Target, D-alanine--poly(phosphoribitol) ligase subunit 2: MIPEEIIRNHIAKNILFNDKGYPYSDEASFVEEGIIDSMNVMEMILFVEENFGIEVADEEIIPDNFNSVRKMADYIRRKAPVTVG

Starting antibody Fv, numbered sequentially along each chain: VH: QVQLPESGPRLVKPSETLSLTCSVSGESITTKLRLWTWIRQHPGKGLEWIGNISRTGRTFYSPSLKTRLTISIDTSKNQFYLRLNSATAADTAVYYCARGHDPFSGSLNGIHGIDVWGQGTTVTVSS VL: DIVMTQSPLSLPVTPGEPASISCRSSQSLLDKYGDNYLDWYLQKPGQSPQLLIYLASNRASGVPDRFSGSGSGTYFTLKISRVEAEDVGVYYCMQGFELPATFGQGTKVEIK

Backbone model:
């Protein structure tokens, strides 16, 4: 399963509670669309660390890395040594 | 539920060190994006940010207190600490420990969302 | 240091009526991503402060929807659409755009 699909499924299930899946484009801003806010983004970071086996440095927790499905997936691909699918 | 009780001596003599402990329960003090914060309130006055410490030990201090102030963290005890040297009567206040958050902006020098506060402890500096 | 100025400093209210508190900063609190680093806190009598609004307009968890925040840059407003008796206390704005974080003087809200 590609990172985008894993992230979309997590958000749809645990944040949006939407049984029809993730309804936004992968490029949609989490903050602008109200999907997550800057105070609760930490839950997404923990999800990423646990599911992809990577460590997120404090200085990497920025909108350029985490403010959309696409940005998170690209960050994961840059960091992951291919230990997760 | 996350709780942040403060503890330490409530009476401090002038010139001695004001020393407080904040015990964090309900989450790990190493949770990312947290800034473990000290705030005080002088009698009848408003709130004053004193300083904060990150999970990795990075500190920021109020300029007015910086020369006397040390904030430290012990991750094995899930605690962080306030030390204010050379106490004077002007340091008499209610002291709060609190949980704040790093900016989600690419800057690590700010703070926001101070969402968990201790109950506060009154420290009196008097001969 | 960024100076935060609240108005009014005292606000007597009648339950059921709206209330509004303003906060001005000596510098812009708006970052390059569009977030304003302005929070609102309430300190009820005899209690620790509690977060009401973070980043200018976001309600903290458990805060009733009668509280709303707005504003950008250097001018911000907290509104209570219908004041309740439990809303009495001192309201503080705080900037966290740059350290040292600084609070306004406080606005005391009390029932007339």
């Amino acid at each position: 399963m590609i990172p985008e699909e894993i992230i979309r499924n997590h958000i749809a299930k645990n944040i949006l509670f939407n049984d029809k899946g993730y309804p936004y484009s992968d490029e949609a801003s989490f903050v602008e669309e109200g999907i997550i806010d800057s105070m609760n983004v930490m839950e997404m970071i923990l999800f990423v660390e646990e599911n992809f086996g990577i460590e997120v440095a404090d200085e990497e927790i920025i909108p350029d890395n985490f403010n959309s499905v696409r940005k998170m997936a690209d960050y994961i691909r840059r960091k992951a040594p291919v230990t997760v699918g | 539920q996350v709780q942040l009780p403060e503890s330490g001596p409530r009476l401090v003599k002038p010139s001695e060190t004001l020393s407080l402990t904040c015990s964090v329960s309900g989450e790990s003090i190493t949770t990312k994006l947290r800034l473990w914060t000290w705030i005080r309130q002088h009698p009848g006055k408003g709130l004053e940010w004193i300083g904060n410490i990150s999970r990795t030990g990075r500190t920021f201090y109020s300029p007015s207190l910086k020369t006397r102030l040390t904030i430290s963290i012990d991750t094995s005890k899930n605690q962080f600490y306030l030390r204010l040297n050379s106490a004077t009567a002007a340091d008499t206040a209610v002291y709060y420990c609190a949980r704040g958050h790093d900016p989600f902006s690419g800057s690590l020098n700010g703070i926001h969302g101070i969402d968990v506060w201790g109950q506060g402890t009154t420290v009196t500096v008097s001969s | 240091d960024i100076v935060m100025t609240q108005s009014p400093l005292s606000l007597p209210v009648t339950p059921g009526e709206p209330a509004s508190i303003s906060c001005r900063s000596s510098q812009s609190l708006l970052d390059k991503y569009g977030d304003n680093y302005l929070d609102w806190y309430l300190q009820k009598p005899g209690q620790s402060p509690q977060l009401l609004i973070y980043l200018a307009s976001n309600r903290a968890s458990g805060v009733p929807d009668r509280f709303s925040g707005s504003g950008s840059g250097t001018y911000f407003t907290l509104k209570i659409s219908r004041v309740e008796a439990e809303d009495v206390g001192v309201y503080y704005c705080m900037q966290g755009f740059e350290l040292p974080a600084t609070f306004g003087q406080g606005t005391k809200v009390e029932i007339k």

All structures and binding outcomes here are computational estimates, and none has been measured.

## Mutant 1

Do VH p.Phe104Arg and p.Leu108Asn weaken or strengthen the predicted grip?

Result: They weaken it greatly, leaving no reliable pose. Phe104, in CDR-H3, rests against target Ser38, Val41, Ile61, Ile62, Pro63 and Phe66, whereas Leu108 has no lasting contact. A charge probably suits this oily patch poorly. The starting design remains the incumbent.

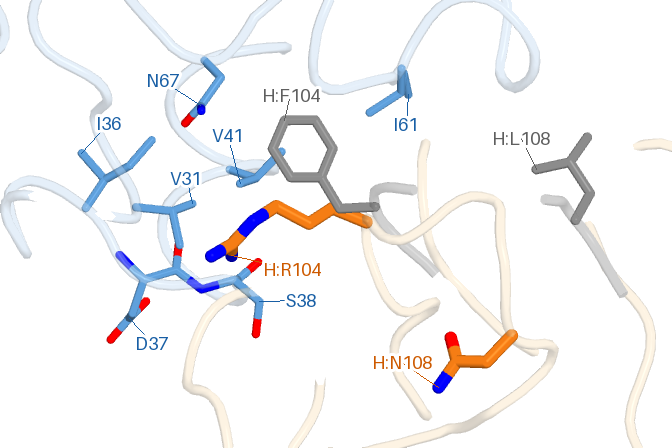
VH p.Phe104Arg and p.Leu108Asn near target Val41 and Ile61, with old side chains gray, new ones orange and the target blue. These views use one predicted model apiece and draw its polar contacts as dashes; the discussion ignores those that don't recur across predictions.

## Mutant 2

Is VH p.Asp102Thr with VL p.Ala60Trp better, worse or a tie?

Result: Better, as predicted binding goes, and both mutations enter the incumbent. Position 102 has no steady contact either way. In CDR-L2, Trp60 reaches target Met39, which alanine does not. An aromatic ring suits methionine, though either mutation could supply the gain.

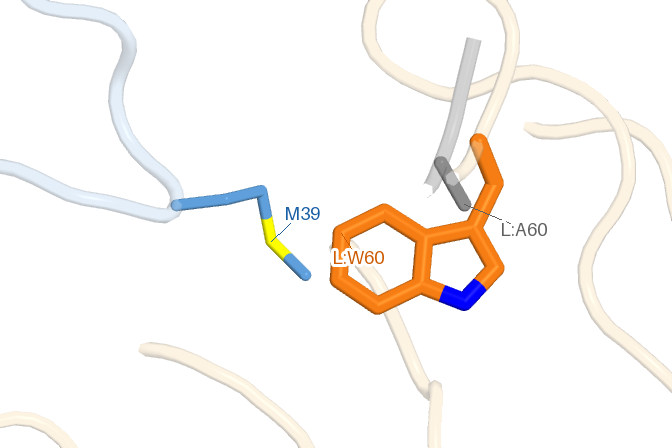
VL p.Ala60Trp beside target Met39.

## Mutant 3

What's the likely effect of VH p.Gly106Arg with VL p.Asp35Tyr?

Result: Likely a large loss in binding. Both positions previously only graze the target. Arg106 now lies against target Ile62, and Tyr35 against Val31 and Asp37. These added contacts do not explain the loss.

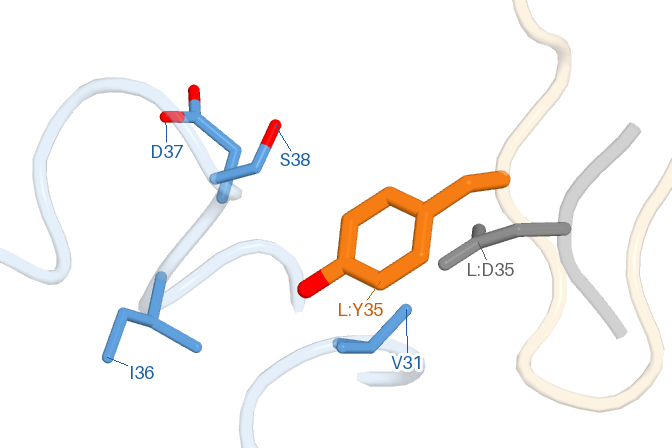
VL p.Asp35Tyr beside target Val31 and Asp37.

## Mutant 4

Do VH p.Leu33Phe and p.Phe104Val loosen or tighten the modelled hold?

Result: They loosen it sharply, and no dependable pose emerges. In the incumbent, Leu33 of CDR-H1 meets target Met42 and Ile61. Phenylalanine may crowd that spot, while valine is probably too short to fill Phe104's hydrophobic patch.

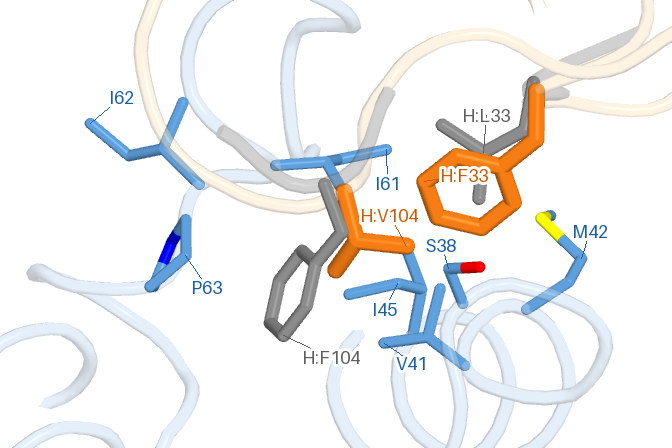
VH p.Phe104Val and p.Leu33Phe, laid onto the earlier pose, near target Val41, Met42 and Ile61.

## Mutant 5

Better, worse or tie for VH p.Gly106Tyr with VL p.Tyr33Phe?

Result: Far worse in the prediction. Tyr106 only brushes target Ile62. Phe33, in CDR-L1, keeps target Pro63 but, lacking the hydroxyl, loses tyrosine's hydrogen bond to Asp64. Either that loss or the bulk at 106 could be responsible.

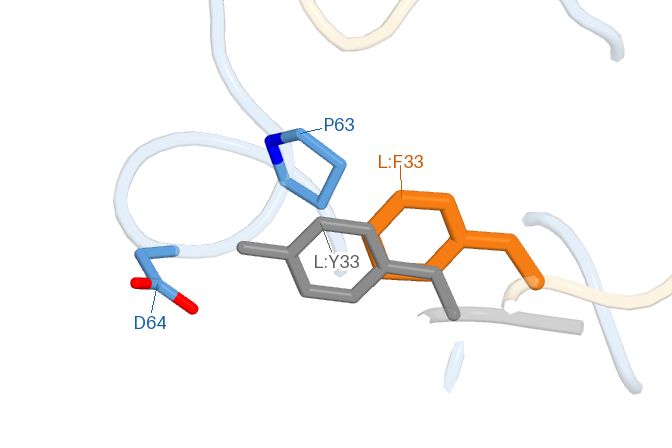
VL p.Tyr33Phe beside target Pro63 and Asp64.

## Mutant 6

What should we expect from VH p.Gly113Ser with VL p.Leu55Phe?

Result: Likely a loss in binding. Ser113 moves against target Met39, but VH Asp115 loses that residue. Phe55 only skims target Ser38 and Met39. VL Asp35 gains a hydrogen bond to Ser38, apparently too little compensation.

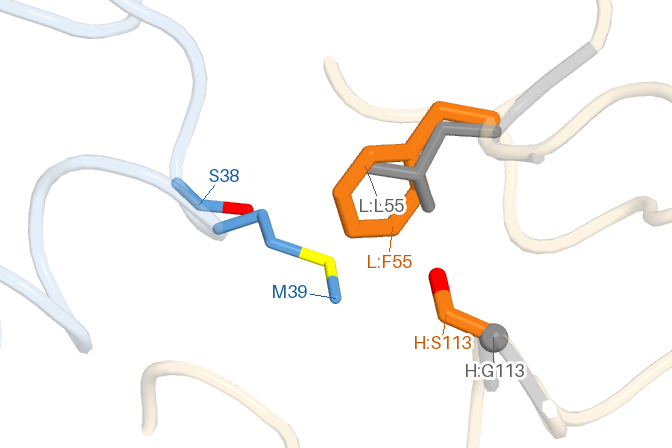
VL p.Leu55Phe and VH p.Gly113Ser near target Ser38 and Met39, with the old binder laid onto the new pose.

## Mutant 7

Do VH p.Gly106Asn and p.His112Asn weaken or strengthen the computed grip?

Result: They strengthen it, and both join the incumbent. Where glycine grazes the target, Asn106 hydrogen-bonds to Asp64 and its backbone. Asn112 keeps histidine's bond to target Ser38 but gives up Met39, and VH Phe104 additionally reaches Asn67. The compact amide at 106 plausibly helps, though it is not tested alone.

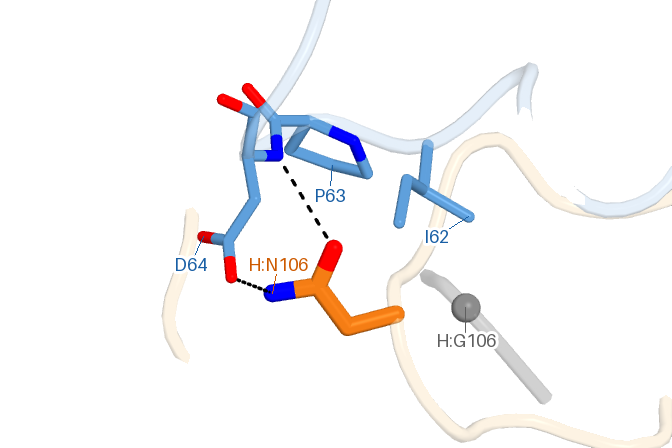
VH p.Gly106Asn beside target Ile62, Pro63 and Asp64.

## Mutant 8

How do VH p.Phe60Asn, p.His101Arg and p.Asn106Thr compare: better, worse or tie?

Result: Predicted to be much worse. Position 60 stays out of contact, and Arg101 keeps target Met39 while adding a salt bridge to Glu43. However, Thr106 trades the Asp64 bonds for contact with Ile62, VH Phe104 loses Ile36 and Ile61, and VH Asn112 loses its Ser38 bond. These losses seem to outweigh the added charge pairing.

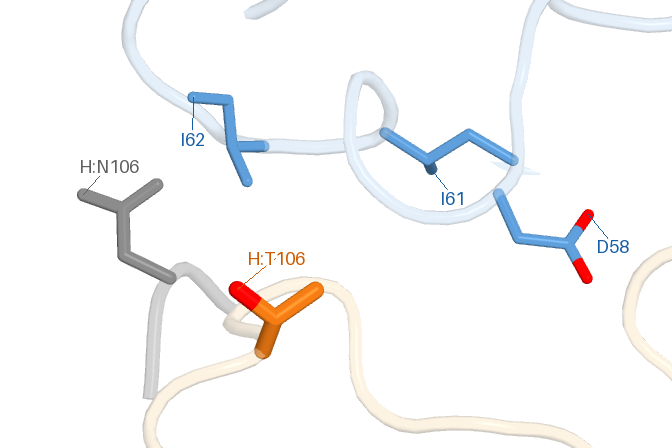
VH p.Asn106Thr near target Ile61 and Ile62, with the old binder laid onto the new pose.

## Mutant 9

What's the likely effect of VH p.His101Tyr with VL p.Leu55Phe?

Result: Likely a steep drop in binding. Tyr101 retains target Met39, while position 55 shifts from Asp37 to Ser38. VH Asn112 loses its bond to Ser38 and VH Phe104 loses Ile36, suggesting that the larger rings disturb neighbouring contacts.

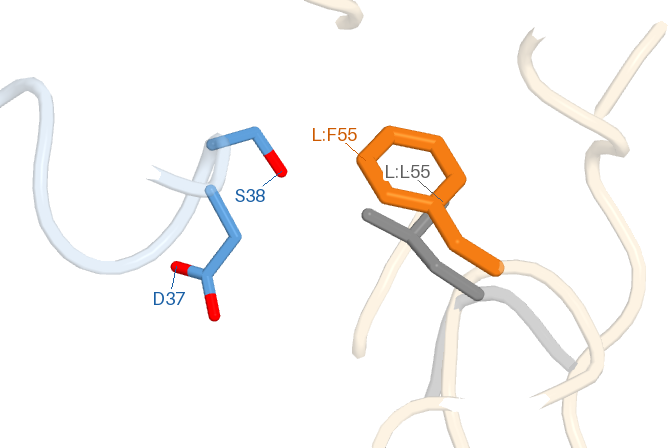
VL p.Leu55Phe beside target Asp37 and Ser38.

## Mutant 10

Do VH p.Ser105Val and VL p.Tyr54His loosen or tighten the predicted hold?

Result: They loosen it severely, with no trustworthy pose. Ser105 only skims the target, but framework Tyr54 hydrogen-bonds to target Asp37 and leans on Met39. The shorter histidine may be unable to do both.

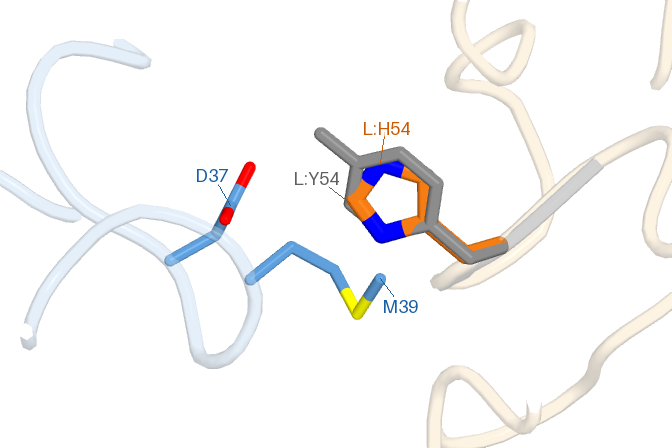
VL p.Tyr54His, laid onto the earlier pose, near target Asp37 and Met39.

## Mutant 11

Is VL p.Leu55Arg with p.Asn58Asp better, worse or a tie?

Result: Worse, by prediction. Arg55 adds a salt bridge to leucine's contact with target Asp37, but Asp58 brings a negative charge close to that same carboxylate. Repulsion may outweigh the bridge.

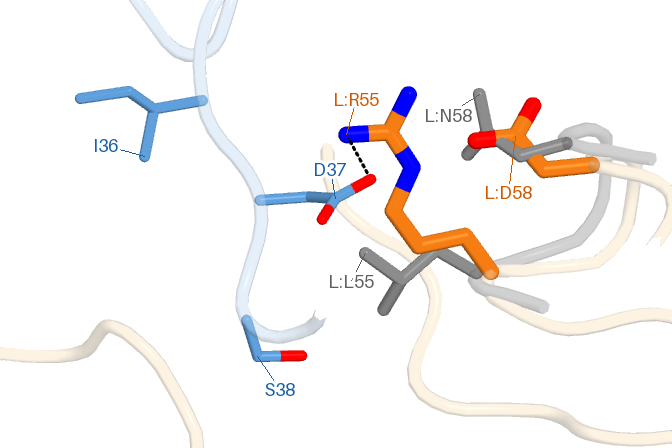
VL p.Leu55Arg and p.Asn58Asp around target Asp37.

## Mutant 12

What should we expect from VH p.Thr102Phe with VL p.Trp60Glu?

Result: Likely no real change, so the incumbent stays. Phe102 only grazes the target. Glu60 abandons target Met39 and VL Tyr54 loses Asp37, while the backbone of VH Leu33 gains a bond to Asp58. Trp60 thus looks replaceable, at least in this pairing.

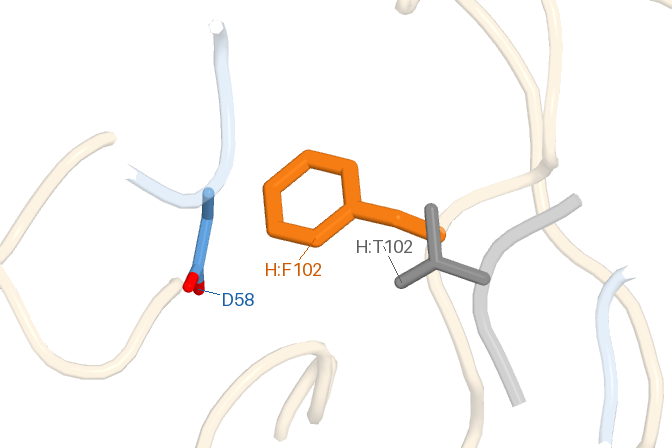
VH p.Thr102Phe near target Asp58.

## Mutant 13

Do VH p.Ser105Asn, VL p.Tyr33Arg and VL p.Asp35Ser weaken or strengthen the modelled grip?

Result: They strengthen it, and all three pass into the incumbent. Arg33 lies against target Val31 and Pro63 as tyrosine does, and positions 105 and 35 still touch only lightly. VH Leu108 gains Ile62, and VH Asn112 sits closer to Ser38. A more positive CDR-L1 may suit this acidic target, but the contacts single out no mutation.

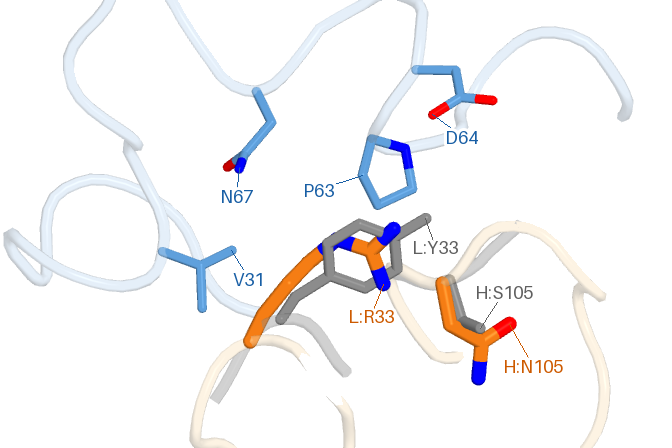
VL p.Tyr33Arg and VH p.Ser105Asn near target Val31, Pro63 and Asp64.

## Mutant 14

Better, worse or tie for VH p.Pro103Gln with p.Asn106Ile?

Result: Far worse in the model, which finds no convincing pose. Isoleucine's side chain cannot reproduce Asn106's hydrogen bonding to target Asp64. Pro103 merely brushes target Ser38, but its rigidity may shape CDR-H3.

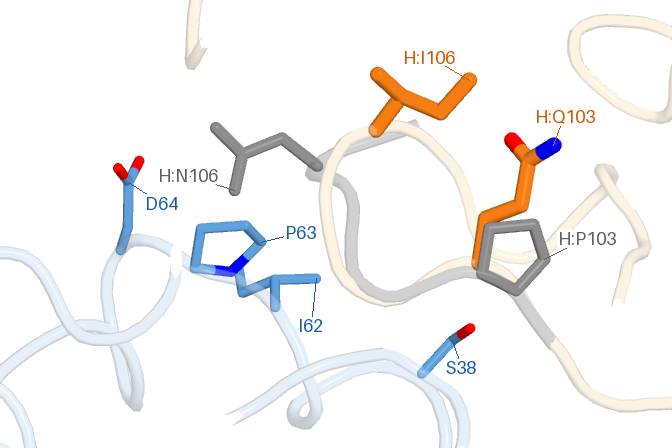
VH p.Asn106Ile and p.Pro103Gln near target Ser38 and Asp64.

## Mutant 15

What's the likely effect of VH p.Pro103Gln with p.Asp115Phe?

Result: Likely a major loss in binding, with the pose uncertain. Pro103 is again removed, and a bulky ring replaces Asp115, which lies against target Met39. Either could distort CDR-H3.

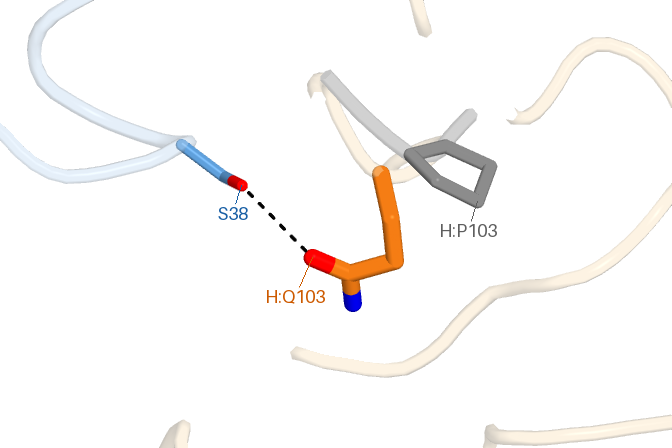
VH p.Pro103Gln beside target Ser38.

## Mutant 16

Do VH p.Pro103Glu and p.Phe104Val loosen or tighten the computed hold?

Result: They loosen it drastically, leaving no credible pose. Valine probably cannot span Phe104's patch, which now includes target Val31, Ile36 and Asn67. Glutamate also replaces a rigid residue with a negative one near an acidic surface.

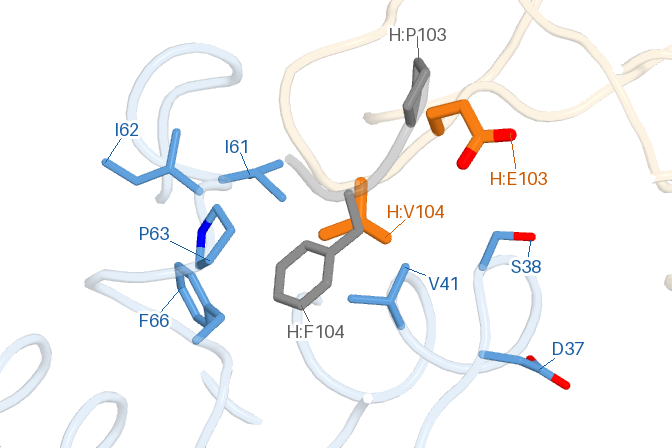
VH p.Phe104Val and p.Pro103Glu near target Asp37, Val41, Ile61 and Phe66.

## Mutant 17

Is VH p.Leu33Asn with p.Asn106Gly better, worse or a tie?

Result: Predicted to be far worse. Asn33 exchanges hydrophobic contact with target Met42 and Ile61 for a bond to the Ser38 backbone. Gly106 forfeits the Asp64 bonds, and VH Leu108 loses Glu59 and Ile62. A new salt bridge from VL Arg33 to Asp64 apparently cannot compensate.

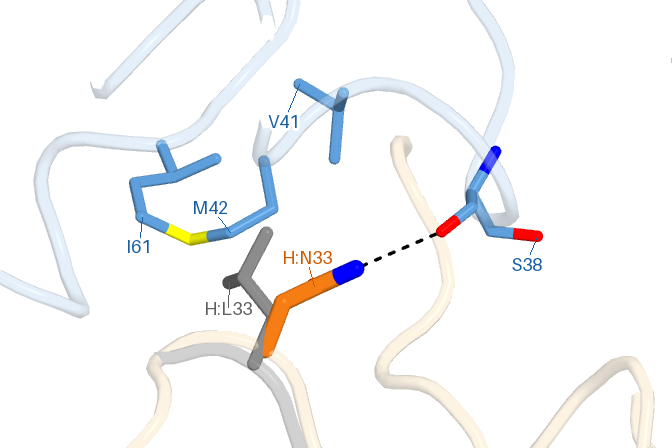
VH p.Leu33Asn near target Ser38, Met42 and Ile61.

## Mutant 18

What should we expect from VH p.Arg55Asn with p.Gly113Asp?

Result: Likely a loss in binding. In CDR-H2, Arg55's salt bridge to target Asp58 becomes a neutral hydrogen bond. Asp113 grazes target Ser38, while VH His101 and Asp115 lose Met39. Both changes make the binder more negative, which may contribute.

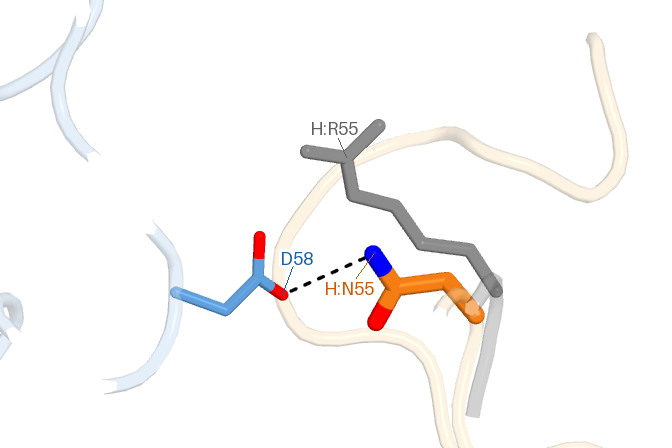
VH p.Arg55Asn beside target Asp58.

## What this target wants

The best design is mutant 13, with a confidently modelled interface and predicted binding far better than the start. It carries VH p.Asp102Thr, p.Ser105Asn, p.Gly106Asn and p.His112Asn, plus VL p.Tyr33Arg, p.Asp35Ser and p.Ala60Trp.

Its sequence: VH: QVQLPESGPRLVKPSETLSLTCSVSGESITTKLRLWTWIRQHPGKGLEWIGNISRTGRTFYSPSLKTRLTISIDTSKNQFYLRLNSATAADTAVYYCARGHTPFNNSLNGINGIDVWGQGTTVTVSS VL: DIVMTQSPLSLPVTPGEPASISCRSSQSLLDKRGSNYLDWYLQKPGQSPQLLIYLASNRWSGVPDRFSGSGSGTYFTLKISRVEAEDVGVYYCMQGFELPATFGQGTKVEIK

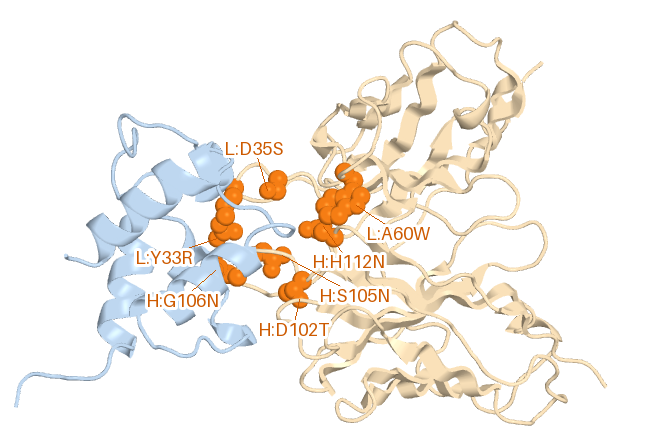
The final complex, with the target pale blue, the binder pale orange and side chains that differ from the start as orange spheres.

The predictions favor a hydrophobic centre: aromatic VH Phe104 in the patch around target Val41, Ile61 and Phe66, and aliphatic VH Leu33 against Met42 and Ile61. Around it they favor hydrogen bonds from VH Asn106 to target Asp64, VH Asn112 to Ser38 and VL Tyr54 to Asp37. Positive VH Lys32 and Arg55 pair with the acidic rim at target Glu49 and Asp58. VH His101, VH Asp115 and VL Trp60 cover target Met39, though the tryptophan appears dispensable.

Because every mutant combines mutations, individual blame is inferred. Still, the predictions disfavor replacing VH Pro103, Phe104, Leu33 or Asn106, enlarging VH Gly113 or VL Leu55, and placing negative charge beside target Asp37. An extra contact or salt bridge is no assurance of better predicted binding.